# Substitutions in a nanobody directed at an ArsC family protein

A histidine projects from one helix of the target, an ArsC family protein, near a loop that runs into a β-strand. The starting nanobody was modeled across this surface, with CDR2 against the helix and strand and CDR3 along the loop. Every structure and binding outcome described here was predicted by computation, and none was measured.

Target sequence: MRFLGLKSCDTCRKALAALHAQGITPQVIDVRADGLDADDIQAIVAAFGDSAVNRASTTWRGLSEDARAQDTAALLAAYPTLMKRPVIATDDGWTIGWKPDVQAKYLRA

Starting nanobody sequence: AVQLQASGGGFVQPGGSLRLSCAASGFTSSIGSMGWFRQAPGKEREFVSAIELTLDVTYYADSVKGRFTISRDNSKNTVYLQMNSLRAEDTATYYCAAIRYGSVTSISSAYWGQGTQVTVSS

Here is the predicted structure of the unmutated complex.
């Protein structure tokens, strides 16, 4: 299991703490410090498409019109903090966010 | 080789405070967290607290939440456990641990240091 997140993301912190409480210790990647590699970007775009980009974020609001016009893969490559988070990768697939449907996949009720 | 040295234990009255330190060296790329476990005489070793080293996410056993605070010094690979409002039931040998990612946070998936004794007087 790989966990893609940010230090400043409260949802990432809560998700990682909840996984730990279940005895799950994923490999954790800080997308600001380490960026998103090309294989991860391809998988995220394939699974989530344009919905992977947080267009309500401060990062998005600070972009020029030209930067915003780029496709999702180019946006995530240049601005990893646009990625909705956390993104969790397993052998069974990828998930994005930490809504109840995602929580139900990893946490035992 | 992973090496962990715990220090800062001692004798303290109920309601008192202690700060434990754990210096680490020889980490492998598989170490995802550092933390503390404790063992009272006649009991199994139990989880106390850990910090995940990539995002600095902290974890606490329910019995210590609100009283204990884990932190680290990135420049020296050192973790600290600030223990406040100590109780007699906190009396134990405290072990620093380096915890591999991809493993459960059990005693079988950690590298252990030598313990440091914490005694809270009755």
């Amino acid at each position: 299991m790989r966990f893609l997140g940010l230090k400043s993301c409260d949802t990432c912190r809560k998700a990682l703490a909840a996984l730990h409480a279940q005895g799950i210790t994923p490999q954790v990647i800080d997308v600001r410090a380490d960026g998103l590699d090309a294989d991860d970007i391809q998988a995220i775009v394939a699974a989530f498409g344009d919905s992977a980009v947080n267009r309500a974020s401060t990062t998005w609001r600070g972009l020029s019109e030209d930067a915003r016009a780029q496709d999702t893969a180019a946006l995530l490559a240049a601005y990893p903090t646009l990625m909705k988070r956390p993104v969790i990768a397993t052998d069974d697939g990828w998930t994005i966010g930490w809504k109840p449907d995602v929580q139900a996949k990893y946490l035992r009720a | 080789a992973v090496q962990l040295q715990a220090s800062g234990g001692g004798f303290v009255q109920p309601g008192g405070s202690l700060r434990l330190s754990c210096a680490a060296s020889g980490f492998t790329s598989s170490i995802g967290s550092m933390g503390w476990f404790r063992q009272a005489p006649g009991k199994e070793r139990e989880f106390v607290s850990a910090i995940e080293l990539t995002l600095d996410v902290t974890y606490y056993a329910d019995s210590v939440k609100g009283r204990f605070t884990i932190s680290r010094d990135n420049s020296k690979n050192t973790v600290y456990l600030q223990m406040n409002s100590l109780r007699a039931e906190d009396t134990a040998t405290y072990y620093c641990a380096a915890i591999r990612y991809g493993s459960v946070t059990s005693i079988s998936s950690a590298y252990w240091g030598q313990g440091t004794q914490v005694t809270v007087s009755s």

Residues were numbered sequentially along each chain, not by an antibody scheme. All substitutions were made in the nanobody, each variant being built on and compared with the current lead, initially the starting design.

## The helix face and the adjoining loop

The first variant combined E52M, V57Q and Y59N in CDR2. Binder Glu52 had rested on target Leu16 and Val28, Val57 on target Arg13 and Leu16, and Tyr59 on target Ala17 and His20, the helix histidine. The modeled complex suggested much looser binding. The nanobody could not be placed reliably, perhaps because three contacts with the helix had been altered at once.

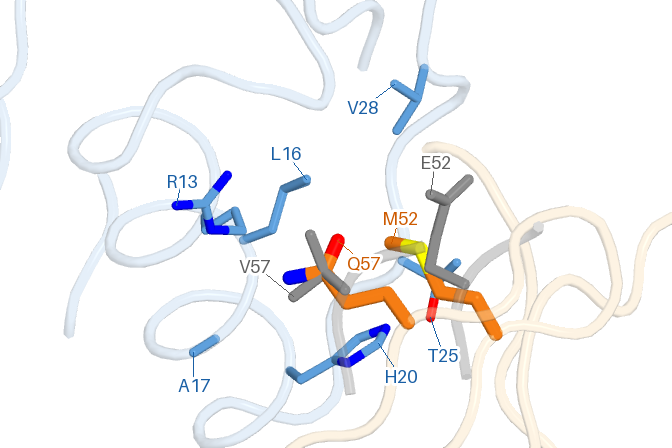
E52M and V57Q near target Arg13, Leu16, His20 and Val28, with old side chains in gray, new ones in orange and target residues in blue. These views use one predicted model apiece and draw its polar contacts as dashes; the text goes by what most predictions agree on, which may be fewer bonds.

G32A added a methyl group to a CDR1 glycine that had no steady contact with the target. Once it was introduced, predicted binding became neither tighter nor weaker, and it was not retained. The alanine only grazed target Thr25 and Pro26, probably burying too little surface to matter.

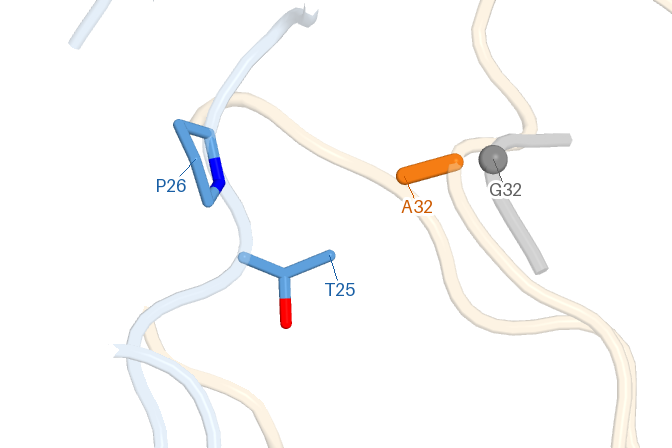
G32A beside target Thr25 and Pro26.

D56G, T105L and S108G came together. Binder Asp56 had brushed target Lys7 and Arg13, Thr105 had brushed target His20 and Gly23, and Ser108 had no regular partner. Carrying all three, the nanobody was predicted to bind like the current lead, which was kept. Binder Leu105 lay against target Thr25 and formed a main-chain hydrogen bond with target Gly23, while binder Tyr101 gained contact with target Pro26. The flexibility of two new glycines may have offset these gains.

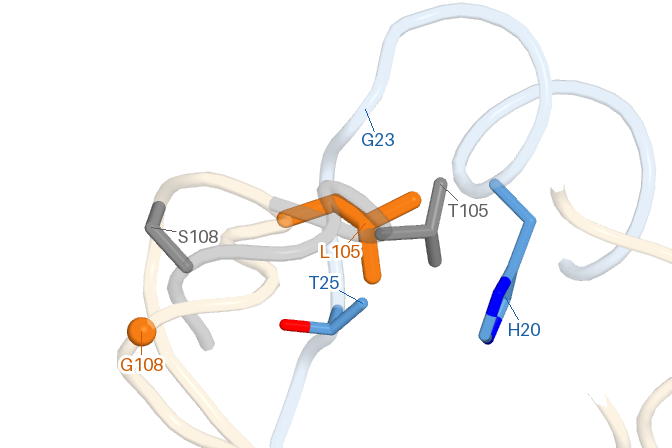
T105L and S108G with target His20, Gly23 and Thr25.

V57Q, Y59R and Y101E replaced the valine on target Arg13 and Leu16, the tyrosine on target Ala17 and His20, and a CDR3 tyrosine on target Gln27. The predicted interface was far poorer than that of the current lead. No dependable arrangement emerged, plausibly because three largely nonpolar contacts had been given to polar or charged groups, which are costly to bury.

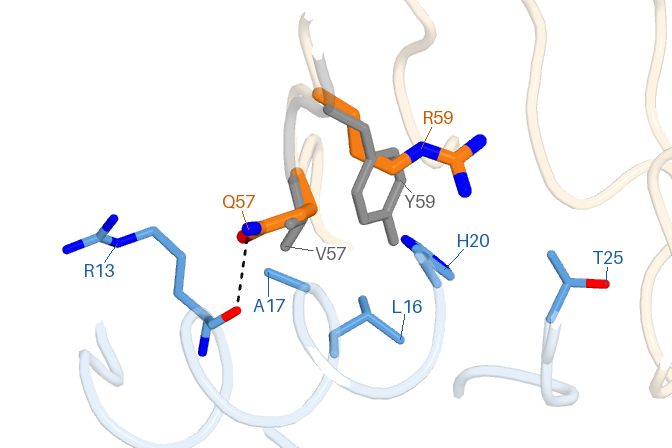
V57Q and Y59R with target Arg13, Leu16, Ala17 and His20.

## The strand and its flanks

Another variant joined L55F, Y59M and S103H. Binder Leu55 had sat among target Phe3, Leu6, Lys7, Val28 and Asp30, Tyr59 had covered target Ala17 and His20, and the Ser103 backbone had hydrogen-bonded to target Thr25. In the model, the combination appeared to leave binding unaffected, and it was set aside. Binder Phe55 additionally reached target Gly5 and Leu16, and its backbone bonded to target Arg13. However, binder Met59 lacked the Ala17 contact, His103 lacked the hydrogen bond, and Thr54 drew away from target Ile29 and Asp30, so gains and losses may have balanced.

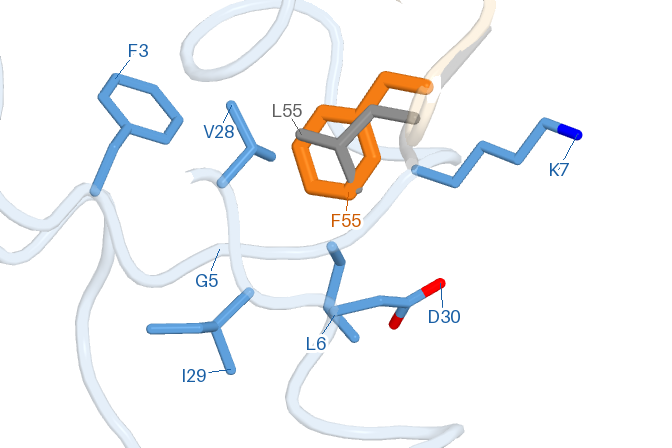
L55F among target Phe3, Gly5, Leu6, Lys7, Val28 and Asp30.

Y101E alone exchanged the ring lying on target Gln27 for a carboxylate. Placed in the current lead, it seemed strongly unfavorable to predicted binding, and the complex had no well-defined geometry. This substitution was therefore enough to produce a loss like that of the earlier variant containing it, whether through the added charge or the missing ring.

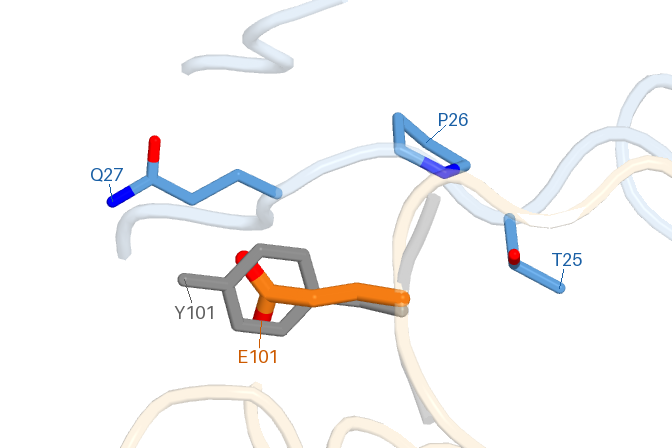
Y101E beside target Thr25, Pro26 and Gln27.

T105H put an imidazole where threonine had lightly touched target His20 and Gly23. Modeling suggested that it loosened binding greatly, leaving the nanobody's position uncertain. The threonine's faint contacts did not explain so large an effect.

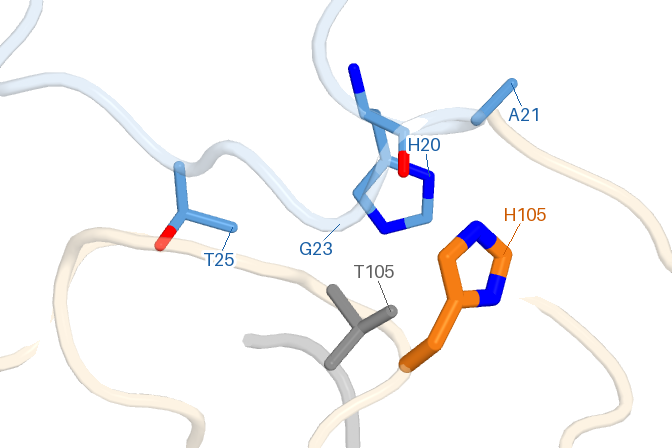
T105H laid onto the earlier design's pose, near target His20, Ala21, Gly23 and Thr25.

Y101Q replaced the tyrosine on target Gln27 with a neutral amide. With it, the nanobody became a much weaker predicted binder and could not be docked with confidence. Since glutamine fared like glutamate, loss of the broad aromatic surface was a likelier cause than charge.

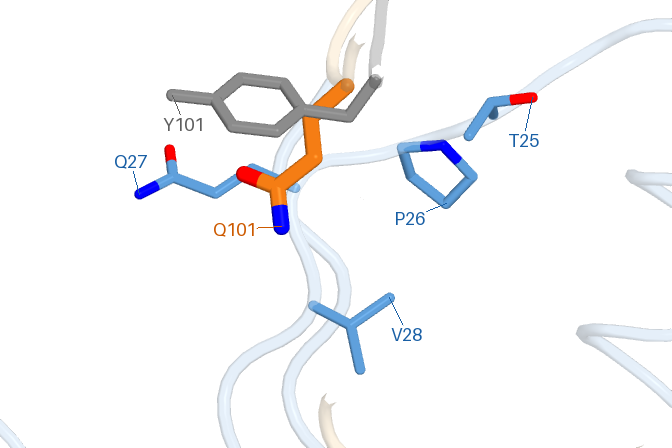
Y101Q with target Thr25, Pro26, Gln27 and Val28.

L55G, Y59W and V104I altered the leucine nestled by target Leu6, Lys7 and Val28, the tyrosine on target Ala17 and His20, and a valine skimming target Gly23 and Thr25. This variant was expected to bind worse than the current lead. The nanobody shifted, with its Trp59 hydrogen-bonding to the backbone of target His20 and its Ile104 pairing main chains with target Gly23. Binder Gly55 made no steady contact, and Glu52 and Thr54 no longer packed against target Val28. The new bonds apparently did not repay the lost nonpolar packing.

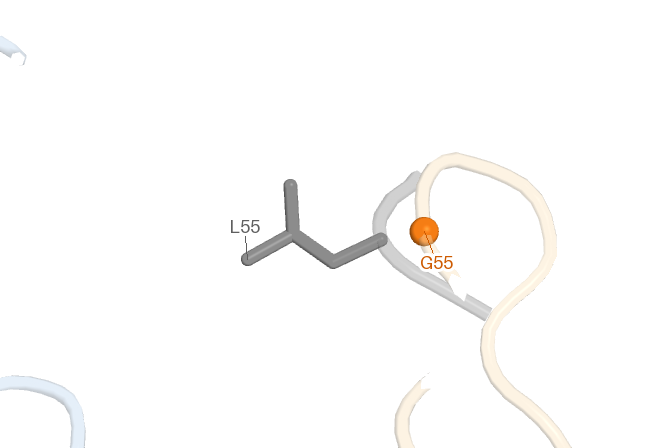
L55G with the old binder laid onto the new pose and no target residue close enough to be drawn.

E52W, Y59W and Y101N changed the residues facing target Leu16 and Val28, Ala17 and His20, and Gln27, respectively. The computed interface was far worse than the current lead's, with no credible binding mode. Removal of binder Tyr101 could have sufficed, although two bulky indoles may also have crowded the helix.

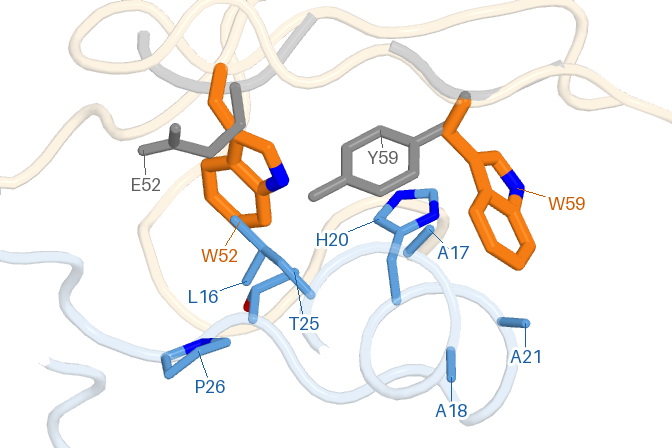
E52W and Y59W laid onto the earlier design's pose, with target Leu16, Ala17, His20 and Thr25.

T54V was combined with I99L and T105S. Binder Thr54 had hydrogen-bonded to the backbone of target Val28 and lain along Val28, Ile29 and Asp30. Binder Ile99 had no steady contact, and Thr105 only brushed target His20 and Gly23. As modeled, the set appeared to impair binding, and its contacts could not be assigned. Valine resembles threonine in shape but lacks the hydroxyl, so the lost bond to the strand was a plausible cause, though not an isolated one.

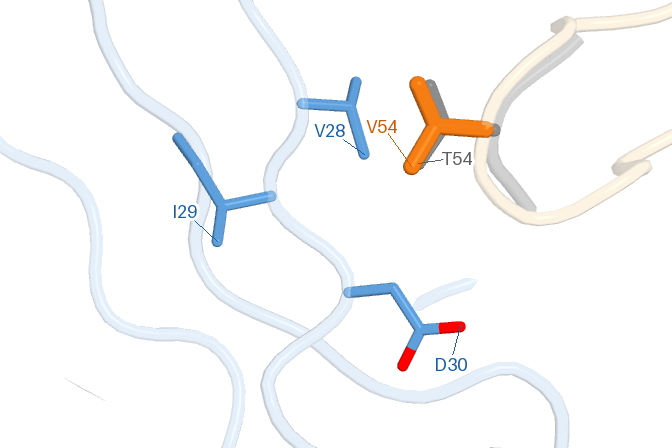
T54V beside target Val28, Ile29 and Asp30.

## The helix and the loops at either end

Y59F, R100H and V104L modified the tyrosine on target Ala17 and His20, an arginine grazing target Thr25, and the valine near target Gly23 and Thr25. Together they seemed inconsequential for predicted binding and were not kept. Binder Phe59 preserved both helix contacts and added target Leu16, suggesting that the hydroxyl was dispensable. Elsewhere, binder Leu55 left target Phe3, and binder Ser103 lost its bond to target Thr25.

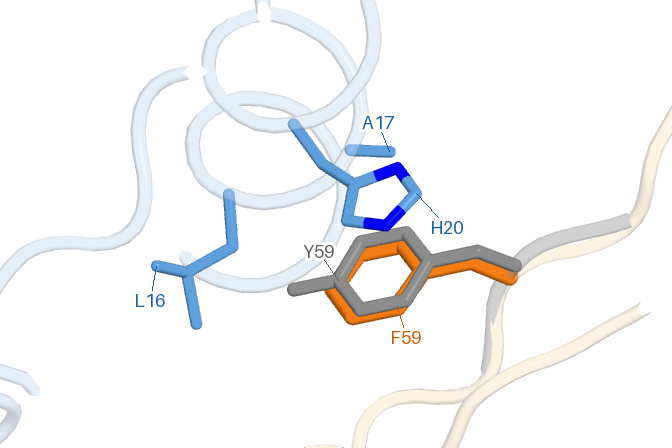
Y59F against target Leu16, Ala17 and His20.

V57Y, V104Q and T105N replaced the valine on target Arg13 and Leu16 and two CDR3 residues in glancing contact around target Gly23. The modeled complex suggested much tighter binding, and this variant became the current lead. Binder Tyr57 kept both helix contacts, leaned on target Lys7 and hydrogen-bonded to the backbone of target Leu6 and Lys7. Binder Ile99 settled against target Thr25, whereas Gln104 and Asn105 made only marginal contact. A few older contacts, including binder Glu52 with target Leu16, were lost. The tyrosine, long enough to lie on the helix and offer a hydroxyl to the preceding loop, offered a plausible explanation but was not tested alone.

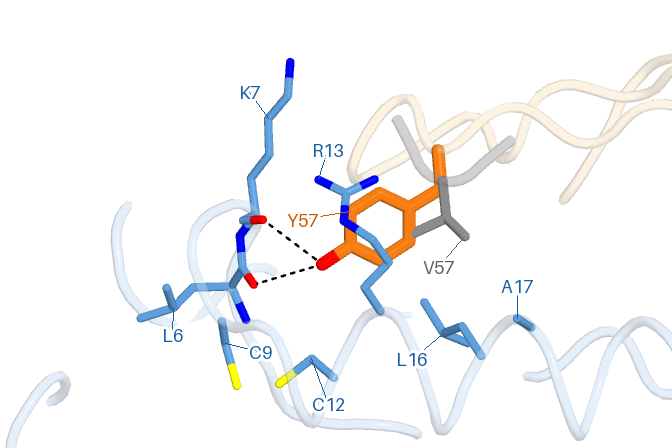
V57Y among target Leu6, Lys7, Cys9, Arg13 and Leu16.

E52K, I99D and G102E were made in this new lead, where binder Glu52 touched target Val28, Ile99 touched target Thr25, and Gly102 shared a main-chain hydrogen bond with that threonine. Once they were introduced, predicted binding became far weaker, and no reliable pose remained. A charge reversal and two new carboxylates probably suited these close contacts poorly, and a side chain at position 102 may have obstructed the backbone pairing.

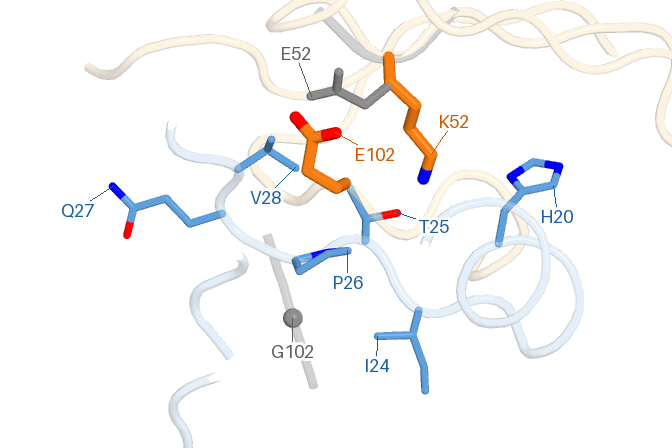
G102E and E52K laid onto the earlier design's pose, with target His20, Thr25, Pro26 and Val28.

S33E, T54E and Y101Q changed a CDR1 serine brushing target Thr25, the threonine bonded to target Val28, and the tyrosine now covering target Pro26 and Gln27. Carrying them, the nanobody was predicted to bind far worse than the current lead, with no settled orientation. Y101Q had already been damaging alone, and glutamate at position 54 may also have been repelled by target Asp30.

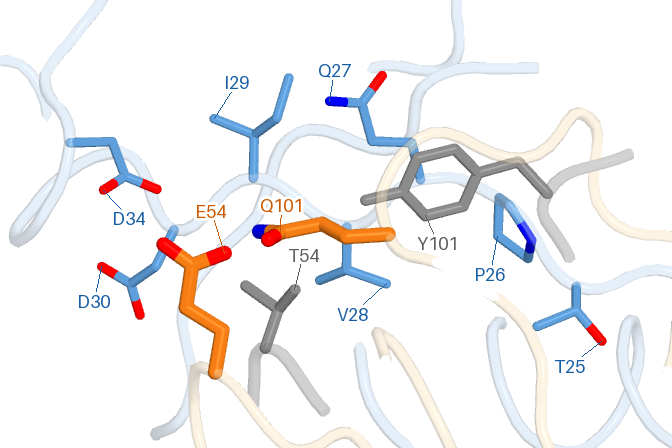
T54E and Y101Q with target Pro26, Gln27, Val28, Ile29 and Asp30.

Y57W, Y101P and Q104Y replaced the tyrosine bonded to target Leu6 and Lys7, the tyrosine on target Pro26 and Gln27, and the glutamine skimming target Gly23 and Ile24. The predicted interface was much worse than the current lead's and too uncertain to describe. Tryptophan lacks the tyrosine hydroxyl, and proline removes an aromatic face while constraining the backbone, so either could have contributed.

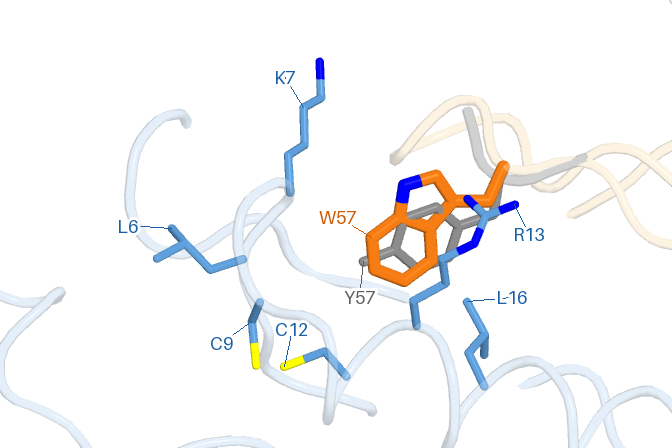
Y57W with target Leu6, Lys7, Cys9, Arg13 and Leu16.

## The CDR3 edge of the interface

I107P replaced an isoleucine that had no steady contact with the target. In the model it appeared to enhance binding, and it was carried forward into the current lead. The proline itself only grazed target Gly23, but binder Gln104 now rested on target Tyr106, and binder Ser108 hydrogen-bonded to the backbone of target Thr25. Proline probably acted indirectly, holding CDR3 in a shape that presented its neighbors to the target.

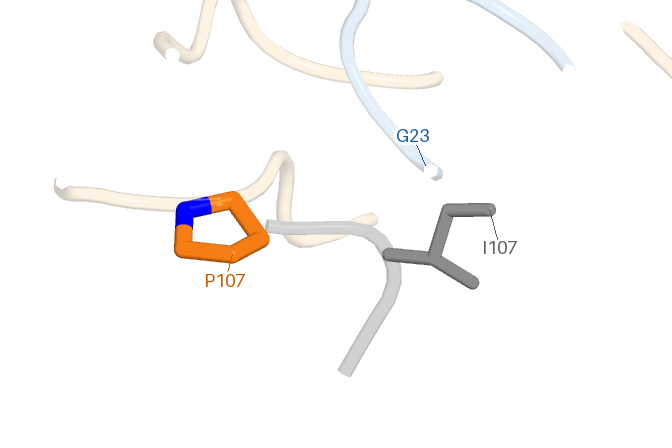
I107P near target Gly23, with the old binder laid onto the new pose.

N105L removed an amide that, in the current lead, hydrogen-bonded to target Asp92. The substitution seemed highly unfavorable to predicted binding. The leucine lay instead on target His20, Gly23 and Thr25, and the nanobody shifted. Although binder Asp56 gained a salt bridge to target Lys7, binder Phe47 left target His20, Gln104 left target Tyr106, and Tyr57 lost its bond to target Lys7. Leucine had been tolerated here in an earlier combination, so the cost probably reflected the asparagine's role in this arrangement of the loop.

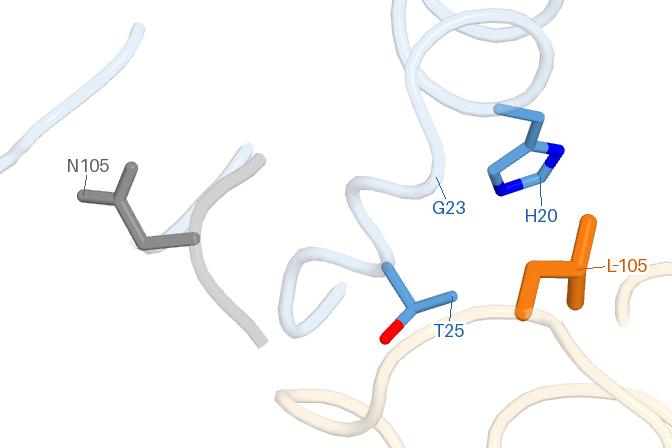
N105L with target His20, Gly23 and Thr25, the old binder laid onto the new pose.

Q104V restored the original valine in place of the glutamine resting on target Tyr106. The modeled complex suggested looser binding, and the glutamine was retained. The valine still touched target Tyr106 and added Ile24, so the contacts alone did not explain the decline. A short, branched, nonpolar side chain may have suited this edge less well.

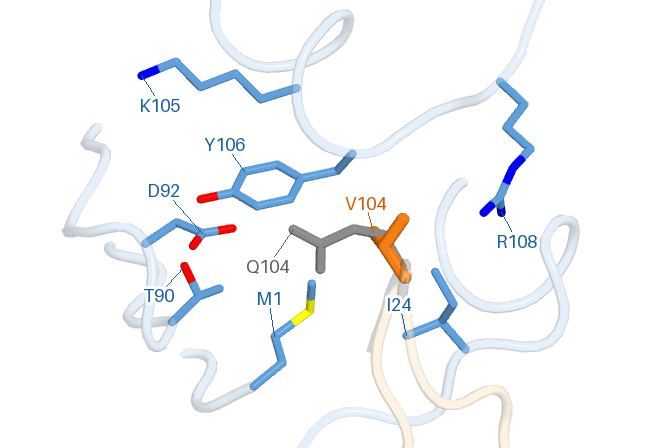
Q104V with target Ile24, Thr90, Asp92, Lys105 and Tyr106.

## The interface as a whole

The best design carried V57Y, V104Q, T105N and I107P. Its interface was modeled with confidence, and it was predicted to bind far better than the starting nanobody.

Final sequence: AVQLQASGGGFVQPGGSLRLSCAASGFTSSIGSMGWFRQAPGKEREFVSAIELTLDYTYYADSVKGRFTISRDNSKNTVYLQMNSLRAEDTATYYCAAIRYGSQNSPSSAYWGQGTQVTVSS

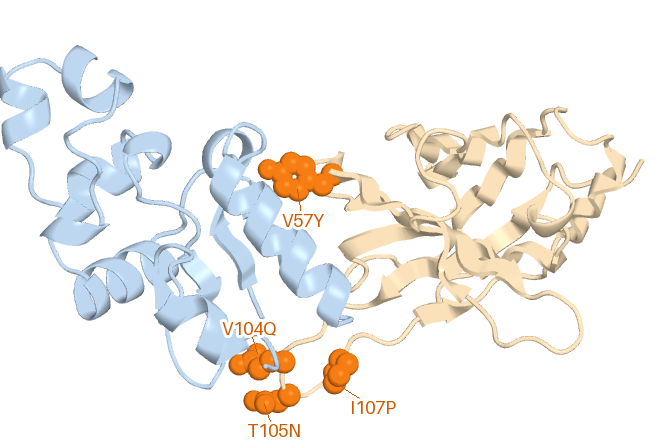
The whole final complex, with the target in pale blue, the binder in pale orange and the side chains that differ from the start as orange spheres.

The predictions favored a binder that combined packing with hydrogen bonds to the target's backbone. In CDR2, this meant tyrosine at 57, which in the final model lay on target Arg13 and Leu16 and bonded to the backbone of Leu6, Lys7 and Cys9. It also meant threonine at 54 against the strand and a large nonpolar residue at 55. Target His20 was covered by binder Phe47 and position 59, where tyrosine, phenylalanine and methionine all appeared acceptable. These CDR2 preferences were inferred from combined substitutions.

In CDR3, the predictions favored tyrosine at 101 over target Pro26 and Gln27, glutamine at 104 against target Tyr106, asparagine at 105 for target Asp92, and proline at 107, probably to shape the loop. Binder Gly102 and Ser108 supplied further bonds to the target backbone. The models argued against glutamate or glutamine at 101, histidine at 105, and replacing Gln104 with valine or Asn105 with leucine. Combinations that stripped the side chain from 55, or put new charges at closely packed positions, were also disfavored.